The surface of bacterial gluconokinase covered by the binder consisted of exposed strands and the loops around them, with a short helix at one edge. It was largely aromatic and aliphatic, with stretches of accessible backbone and a few charged side chains. The binder, a 67-residue miniprotein, laid two helices against it.

The target sequence was: MDFKPSKVVVLIGLSGSGKSFVAQRLAQKLGYTVLRSDEIRKTLAGLNPYQDAKSEFGKGIYTEEMTQKVYRTMVEKAKDIVRKGGKVVLDATFLRNWQRELVLRLFPSAVFVWVWAPEEVVLERLKNRKGDISDATPEVYFKQKERFEPPTELLTTFVIRSDEWEKLIPFLE

The binder started as: DERRARILRRLKELYLSVLSSDLDIDIRFEVLEQISEKYNSLIRGGNSDDELDRIEELIDFFEKLIQ

Predicted starting complex, target first:
Amino acid sequence: MDFKPSKVVVLIGLSGSGKSFVAQRLAQKLGYTVLRSDEIRKTLAGLNPYQDAKSEFGKGIYTEEMTQKVYRTMVEKAKDIVRKGGKVVLDATFLRNWQRELVLRLFPSAVFVWVWAPEEVVLERLKNRKGDISDATPEVYFKQKERFEPPTELLTTFVIRSDEWEKLIPFLE
Amino acid sequence: DERRARILRRLKELYLSVLSSDLDIDIRFEVLEQISEKYNSLIRGGNSDDELDRIEELIDFFEKLIQ
Repeated sequence: MDFKPSKVVVLIGLSGSGKSFVAQRLAQKLGYTVLRSDEIRKTLAGLNPYQDAKSEFGKGIYTEEMTQKVYRTMVEKAKDIVRKGGKVVLDATFLRNWQRELVLRLFPSAVFVWVWAPEEVVLERLKNRKGDISDATPEVYFKQKERFEPPTELLTTFVIRSDEWEKLIPFLE
Repeated sequence: DERRARILRRLKELYLSVLSSDLDIDIRFEVLEQISEKYNSLIRGGNSDDELDRIEELIDFFEKLIQ
């Protein structure tokens, strides 16, 4: 039985796990367009420049309401890309079932990929992010880990380290 | 067929058991990698009886590891 080519790849993983590396490889080698939750969140917050400064202090940009907007926007952008014949990889944490379900409702054949790294590797990566606009810290990592809902609803989810991204190729072409 | 379906069911049960186990987190992920690889291989089909035998042996090993 042959798998049909997938137009939508969904990355799952904690900050520091290597998702962006996988996304870049899929873009470079297989022609996927990358949609990044971090960029979408800043764009949504940038519609109000004063909220950018407030969101760093008051956590407004990271509220449940804003997170819902980010994921809905990401899925709508994916829909437009796929309608035009493109392929998309969704680079976000996708920690919660409801986030993954948003994709499945529109893309039942989306391929989910859970990217992980050993914890000491993740913490080292997060410590070495100097001058980065990312808010990912060890504290954020542990909060994400605490809130993570394993994708038990999606048994076809691949589980890989970022350097194993080539294992995906037979399932995506 | 019935053998393939049974192995898929065992892999599903093993996946869930590993997630709830007391294994070190890095070891859990290494086991989950192998489970996901075998699950997706079986979904693709075309496995020989020897391959199915090896998958069942792997399942037996991991089931004992998490007891």

Structures and outcomes alike were computed rather than measured, each effect coming from a comparison of predicted interfaces. Every round mutated the incumbent, the best design up to that point, and residues are numbered along their own chains.

The first round modeled Phe29Met, in the binder's second helix, and it appeared to enhance binding. Methionine lay against the target's Trp114 and Trp116, as phenylalanine had, while binder Tyr15 and Ser36 gained hydrogen bonds to the backbone of target Pro151 and Thr157. The flexible side chain may have let the helices settle more comfortably, although binder Glu33 lost touch with Trp116. This variant became the incumbent.

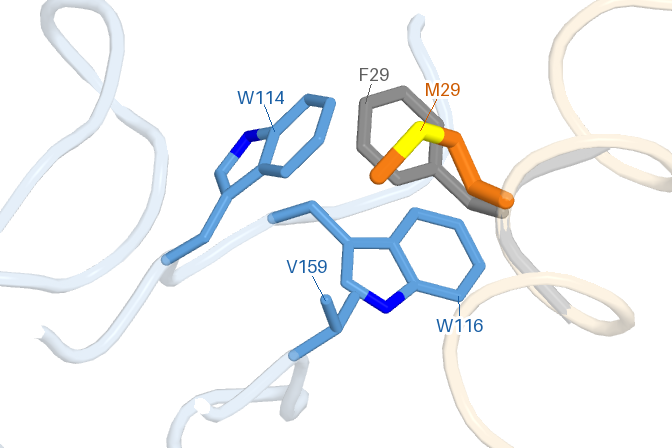
Phe29Met beside target Trp114, Trp116 and Val159, with the old side chain in gray, the new one in orange and target residues in blue. Only one of the repeated predictions is pictured each time, with dashes for its possible hydrogen bonds; only those that persist from model to model count as bonds in the text.

The second round tested Glu33Lys, and the predicted verdict was a large loss. Glutamate had rested on the target's Val159 and Ile160, near the like charge of Glu164. Lysine formed a salt bridge with Glu164, but gave up Ile160 and approached the target's Arg161 and Lys167. Repulsion from these two cations plausibly outweighed the new ion pair, and Glu33 was retained.

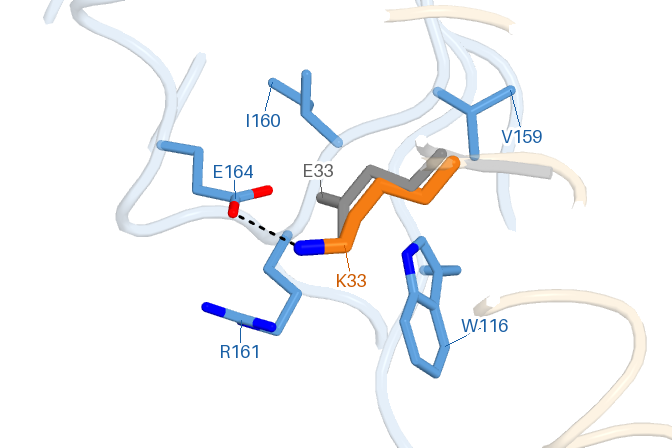
Glu33Lys with target Val159, Ile160, Arg161 and Glu164.

Carrying Ser36Arg, the binder of the third round was predicted to be severely impaired relative to the incumbent. Serine had sat against the target's Val159, hydrogen bonding to the backbone there and at Thr157. The variant could not be placed reliably, which suggested that a site so close to the strand had no room for arginine. Serine stayed.

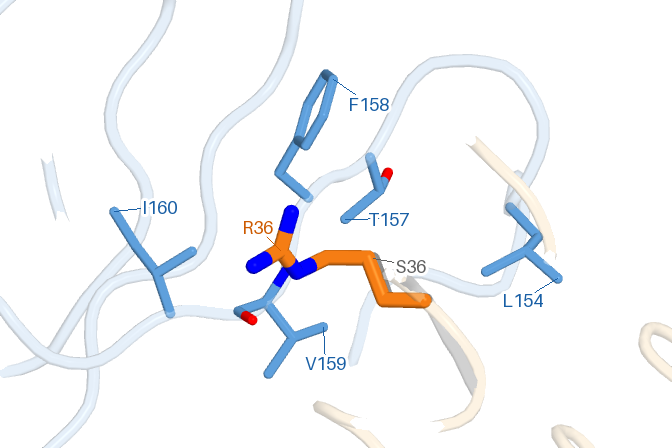
Ser36Arg, laid onto the earlier design's pose, with target Thr157, Phe158 and Val159.

With Leu19Ala, in the fourth round, predicted affinity stayed about where it was. Leucine had reached from the first helix to the target's Trp114 and Pro150, whereas alanine reached only Pro150. New contacts from binder Ile25 to target Glu119 and Lys145 may have compensated. The incumbent was unchanged.

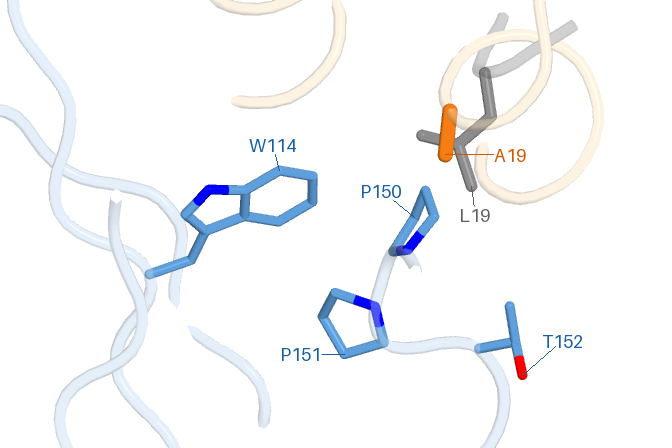
Leu19Ala with target Trp114 and Pro150.

The fifth round introduced Ile43Arg, which appeared in the model to strengthen binding. Isoleucine, on the second helix, had made no lasting contact. Arginine extended to the target's Phe3 and hydrogen bonded to the backbone of Leu155, so its greater reach probably helped. Binder Glu33 also recovered its Trp116 contact and its salt bridge with Arg161. The mutation was carried forward.

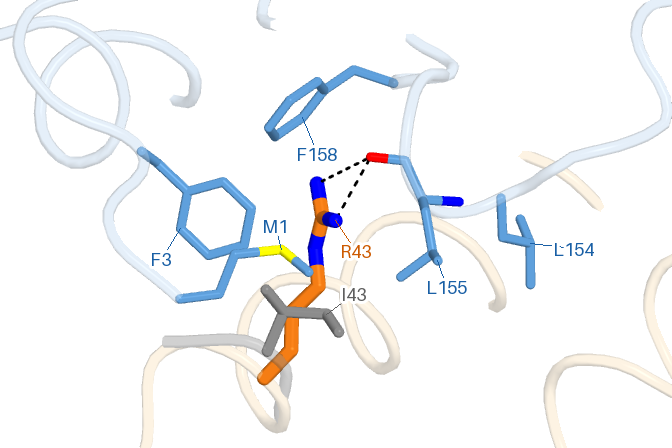
Ile43Arg with target Phe3 and Leu155.

The sixth round combined Glu33Arg, Tyr39Leu and Arg43Gln, for a large predicted loss. The original residues had supplied, respectively, the salt bridge to target Arg161, packing against Leu154 and Leu155, and the contacts just gained at Phe3 and Leu155. No dependable pose emerged. A positive charge at position 33 was again suspect, but its effect could not be separated from the others, and all three were discarded.

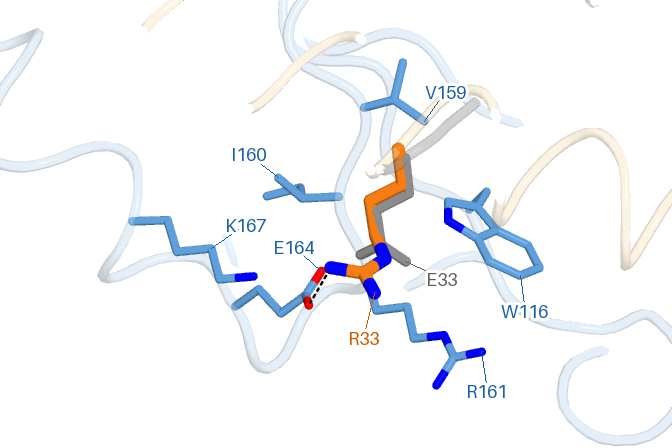
Glu33Arg with target Trp116, Arg161, Glu164 and Lys167.

Bearing Asp26Asn, Glu37Tyr and Arg44Lys, the binder of the seventh round surpassed the incumbent in predicted binding. Asn26 kept the contact with target Pro118 but lost a hydrogen bond to the backbone of Glu119. Tyr37 replaced a salt bridge to target Lys167 with packing against Lys167 and Phe171. Lys44 stayed on Phe171 and hydrogen bonded to the backbone of Pro170, a residue that arginine had simply leaned on. Fuller coverage of the target's helix was a plausible explanation, though no single mutation could be credited. All three were kept.

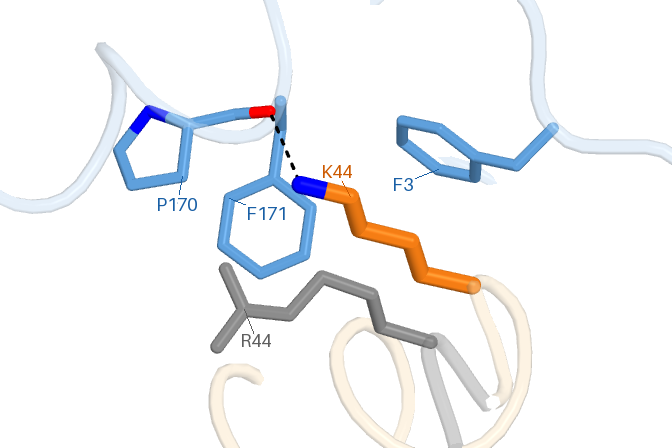
Arg44Lys with target Phe3, Pro170 and Phe171.

With Asp24Glu, Glu33Gly and Tyr39Ile, in the eighth round, predicted affinity rose. Binder position 24, in a loop, made no persistent contact before or after. Gly33 surrendered glutamate's hydrogen bonds to target Trp116 and Arg161 and only grazed Val159, while Ile39 brushed Leu155, where tyrosine had covered both Leu154 and Leu155. Meanwhile, binder Asn26 reached Trp116, and Glu30 paired with Arg161, albeit near the like charge of Glu164. Trimming side chains may have let their neighbors engage, but the contacts did not clearly explain the gain. The triple mutant became the incumbent.

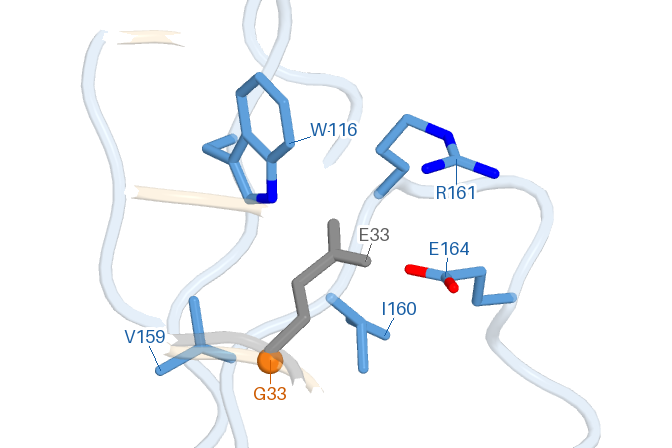
Glu33Gly with target Trp116, Val159, Ile160 and Arg161.

The ninth round modeled Met29Ile, Glu30Ile and Arg43Tyr, which together appeared to weaken binding severely. Met29 had covered the target's two tryptophans, Glu30 had paired with Arg161, and Arg43 had rested on Leu155. The variant's position was too uncertain to define new contacts. Stiff, branched side chains beside the tryptophans, or the missing salt bridge, could have been responsible. None was adopted.

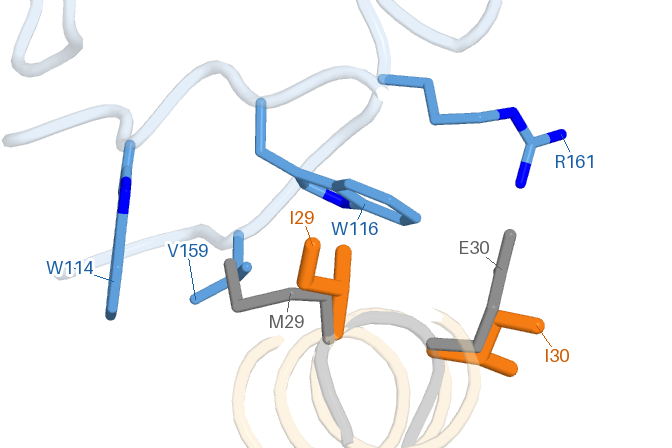
Met29Ile and Glu30Ile, laid onto the earlier design's pose, with target Trp114, Trp116 and Arg161.

The tenth round tested Leu16Gln, Leu19Val and Asn26Tyr, and the computed verdict was a loss. Gln16 exchanged packing on target Thr152 for a hydrogen bond to its backbone, and Val19 moved from Trp114 and Pro150 to Thr152. Tyr26 kept Trp116 and Pro118 and added a hydrogen bond to the backbone of Glu119. The new polar bonds perhaps failed to repay the first helix's lost nonpolar contact, although alanine had shown that position 19 alone could spare Trp114. The incumbent stood.

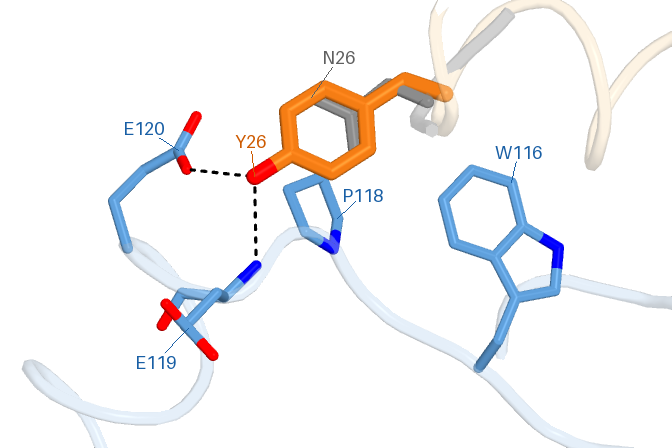
Asn26Tyr with target Trp116, Pro118 and Glu119.

Carrying Lys44Ala, the binder of the eleventh round was essentially level with the incumbent in predicted binding. Alanine still touched target Phe3 but lost Phe171 and the hydrogen bond to Pro170. Binder Tyr15 and Asn40 also lost backbone hydrogen bonds, while the first helix gained packing on target Leu155 and Val159. Lysine thus seemed dispensable, but it remained because the change offered no advantage.

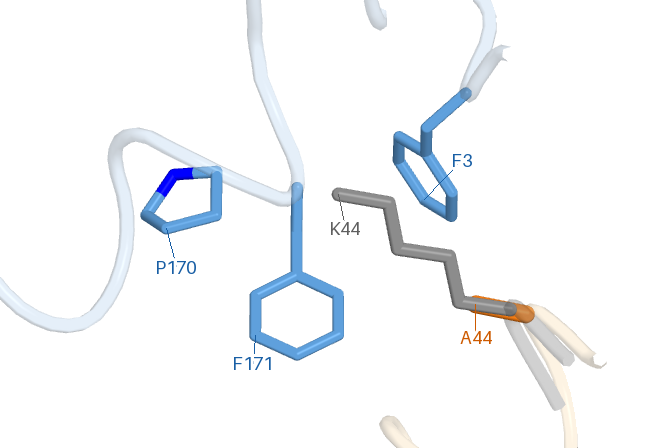
Lys44Ala with target Phe3, Pro170 and Phe171.

With Tyr15Trp, Glu30Tyr and Tyr37Gln, in the twelfth round, predicted affinity fell steeply. The mutations removed the tyrosine bonded to target Pro151, the acid paired with Arg161, and the ring lying on Lys167 and Phe171. The model found no convincing placement for the variant, so the damage could not be apportioned, and the set was rejected.

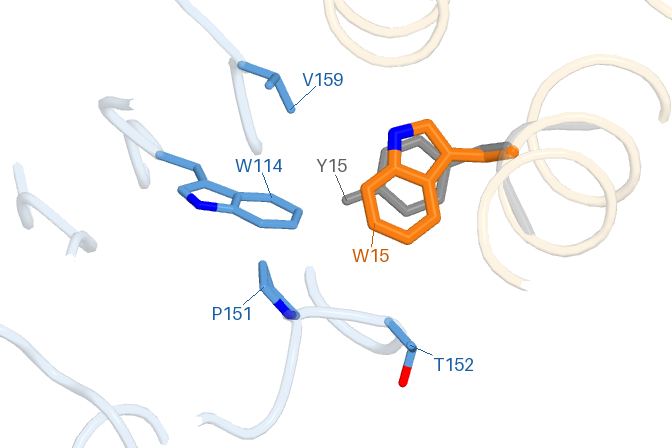
Tyr15Trp, laid onto the earlier design's pose, with target Trp114, Pro151 and Thr152.

The thirteenth round introduced Gly33Ala, Asn40Ser and Lys44Asn, which appeared in the model to impair binding. Ala33 met target Val159 more fully than glycine had. Ser40 and Asn44 preserved their contacts with the target's phenylalanines but lost hydrogen bonds to the backbone of Thr157 and Pro170, respectively, and binder Tyr37 left Lys167. Since both bonds had also vanished harmlessly with Lys44Ala, their loss was an incomplete explanation. The incumbent was retained.

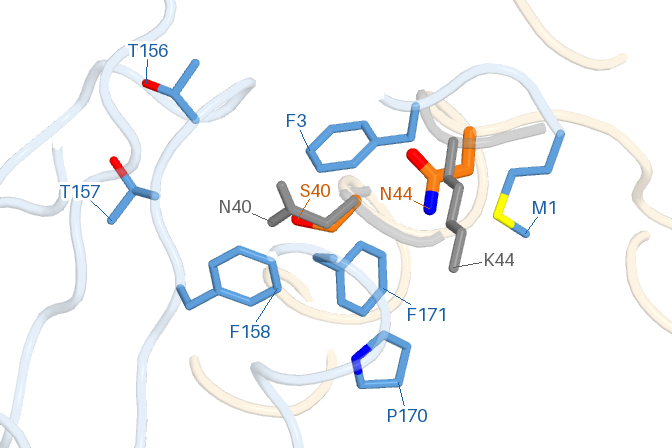
Asn40Ser and Lys44Asn with target Phe3, Thr157, Phe158, Pro170 and Phe171.

The fourteenth round tested Glu30Asp, and the predicted verdict was neutral. The shorter acid kept the salt bridge to target Arg161, while withdrawing from both Trp116 and the like-charged Glu164. Charge seemed to matter more here than length, and Glu30 was left in place.

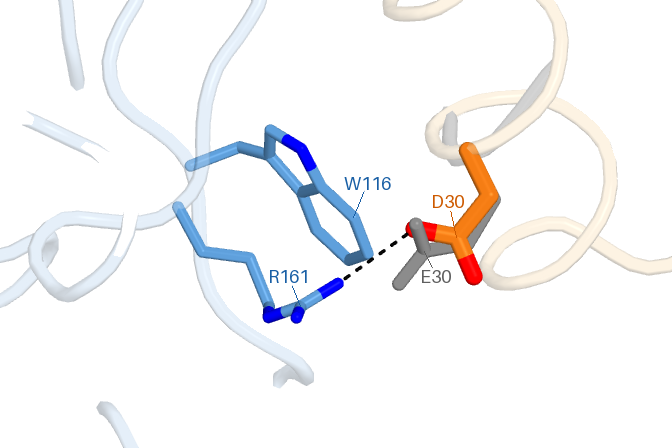
Glu30Asp with target Trp116 and Arg161.

Bearing Arg43Phe, the binder of the fifteenth round roughly matched the incumbent in predicted binding. Phenylalanine lay on target Thr156 instead of Leu155, and binder Asn40 shifted its backbone hydrogen bond from Thr157 to Thr156. Position 43 apparently needed no positive charge, and a large side chain that reached this loop might have been enough. Arginine stayed.

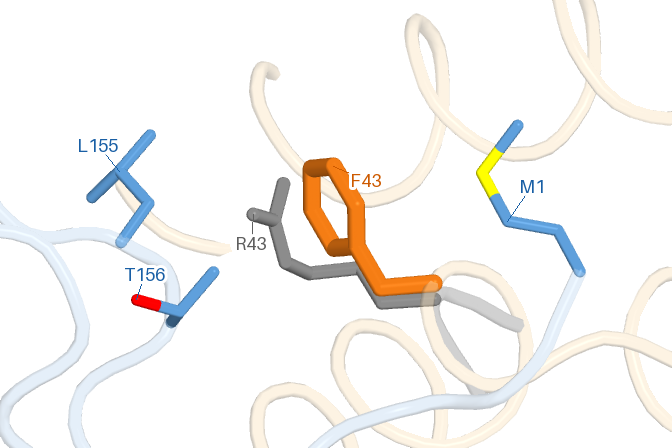
Arg43Phe with target Leu155 and Thr156.

With Leu19Phe, Glu30Tyr and Ile39Thr, in the sixteenth round, predicted affinity dropped sharply. Phe19 added target Thr152 to its contacts with Trp114 and Pro150, while binder Leu16 lost Thr152. Thr39, like isoleucine, only skimmed Leu155. Tyr30 made scant contact with Trp116 and could not form the salt bridge to Arg161. Every variant that removed this acid had fared badly, but always alongside other mutations, so its importance remained an inference. The set was discarded.

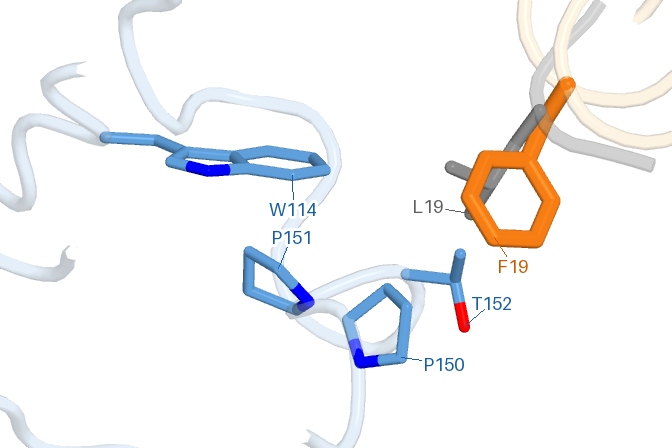
Leu19Phe with target Trp114, Pro150 and Thr152.

The best design overall was therefore that of the eighth round, carrying Asp24Glu, Asp26Asn, Phe29Met, Glu33Gly, Glu37Tyr, Tyr39Ile, Ile43Arg and Arg44Lys. Its interface was modeled with confidence, and its predicted binding far exceeded that of the starting design.

Its sequence was: DERRARILRRLKELYLSVLSSDLEINIRMEVLGQISYKINSLRKGGNSDDELDRIEELIDFFEKLIQ

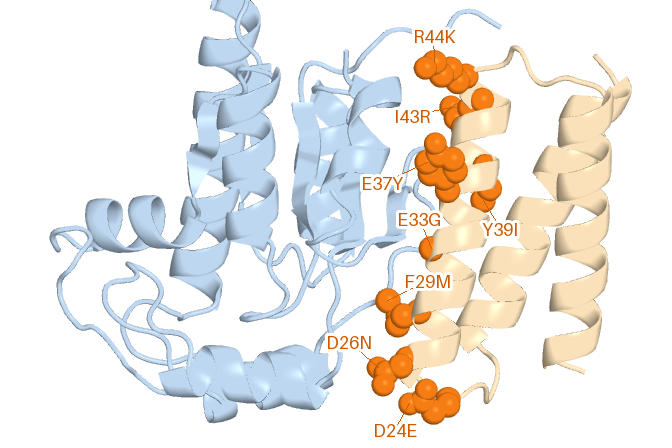
The whole final complex, with the target in pale blue, the binder in pale orange and side chains that differ from the start as orange spheres.

Taken together, the predictions favored a binder that covered the target's Trp114, Trp116 and Val159 with aliphatic side chains, namely a flexible methionine at binder position 29 supported by Leu32. They favored a small hydrogen-bonding residue at 36 against the strand backbone and, less certainly, an acid of either length at 30 facing target Arg161. Binder Tyr37 and Asn40 covered the region around target Phe171, and Tyr15 and Leu16 held the loop at Pro151 and Thr152, though none was tested alone. Position 43 suited a large side chain, charged or aromatic, whereas 19 and 44 each tolerated alanine. The clearest things to avoid were a bulky residue such as arginine at 36 and a positive charge at 33, with loss of the acid at 30 a further likely liability.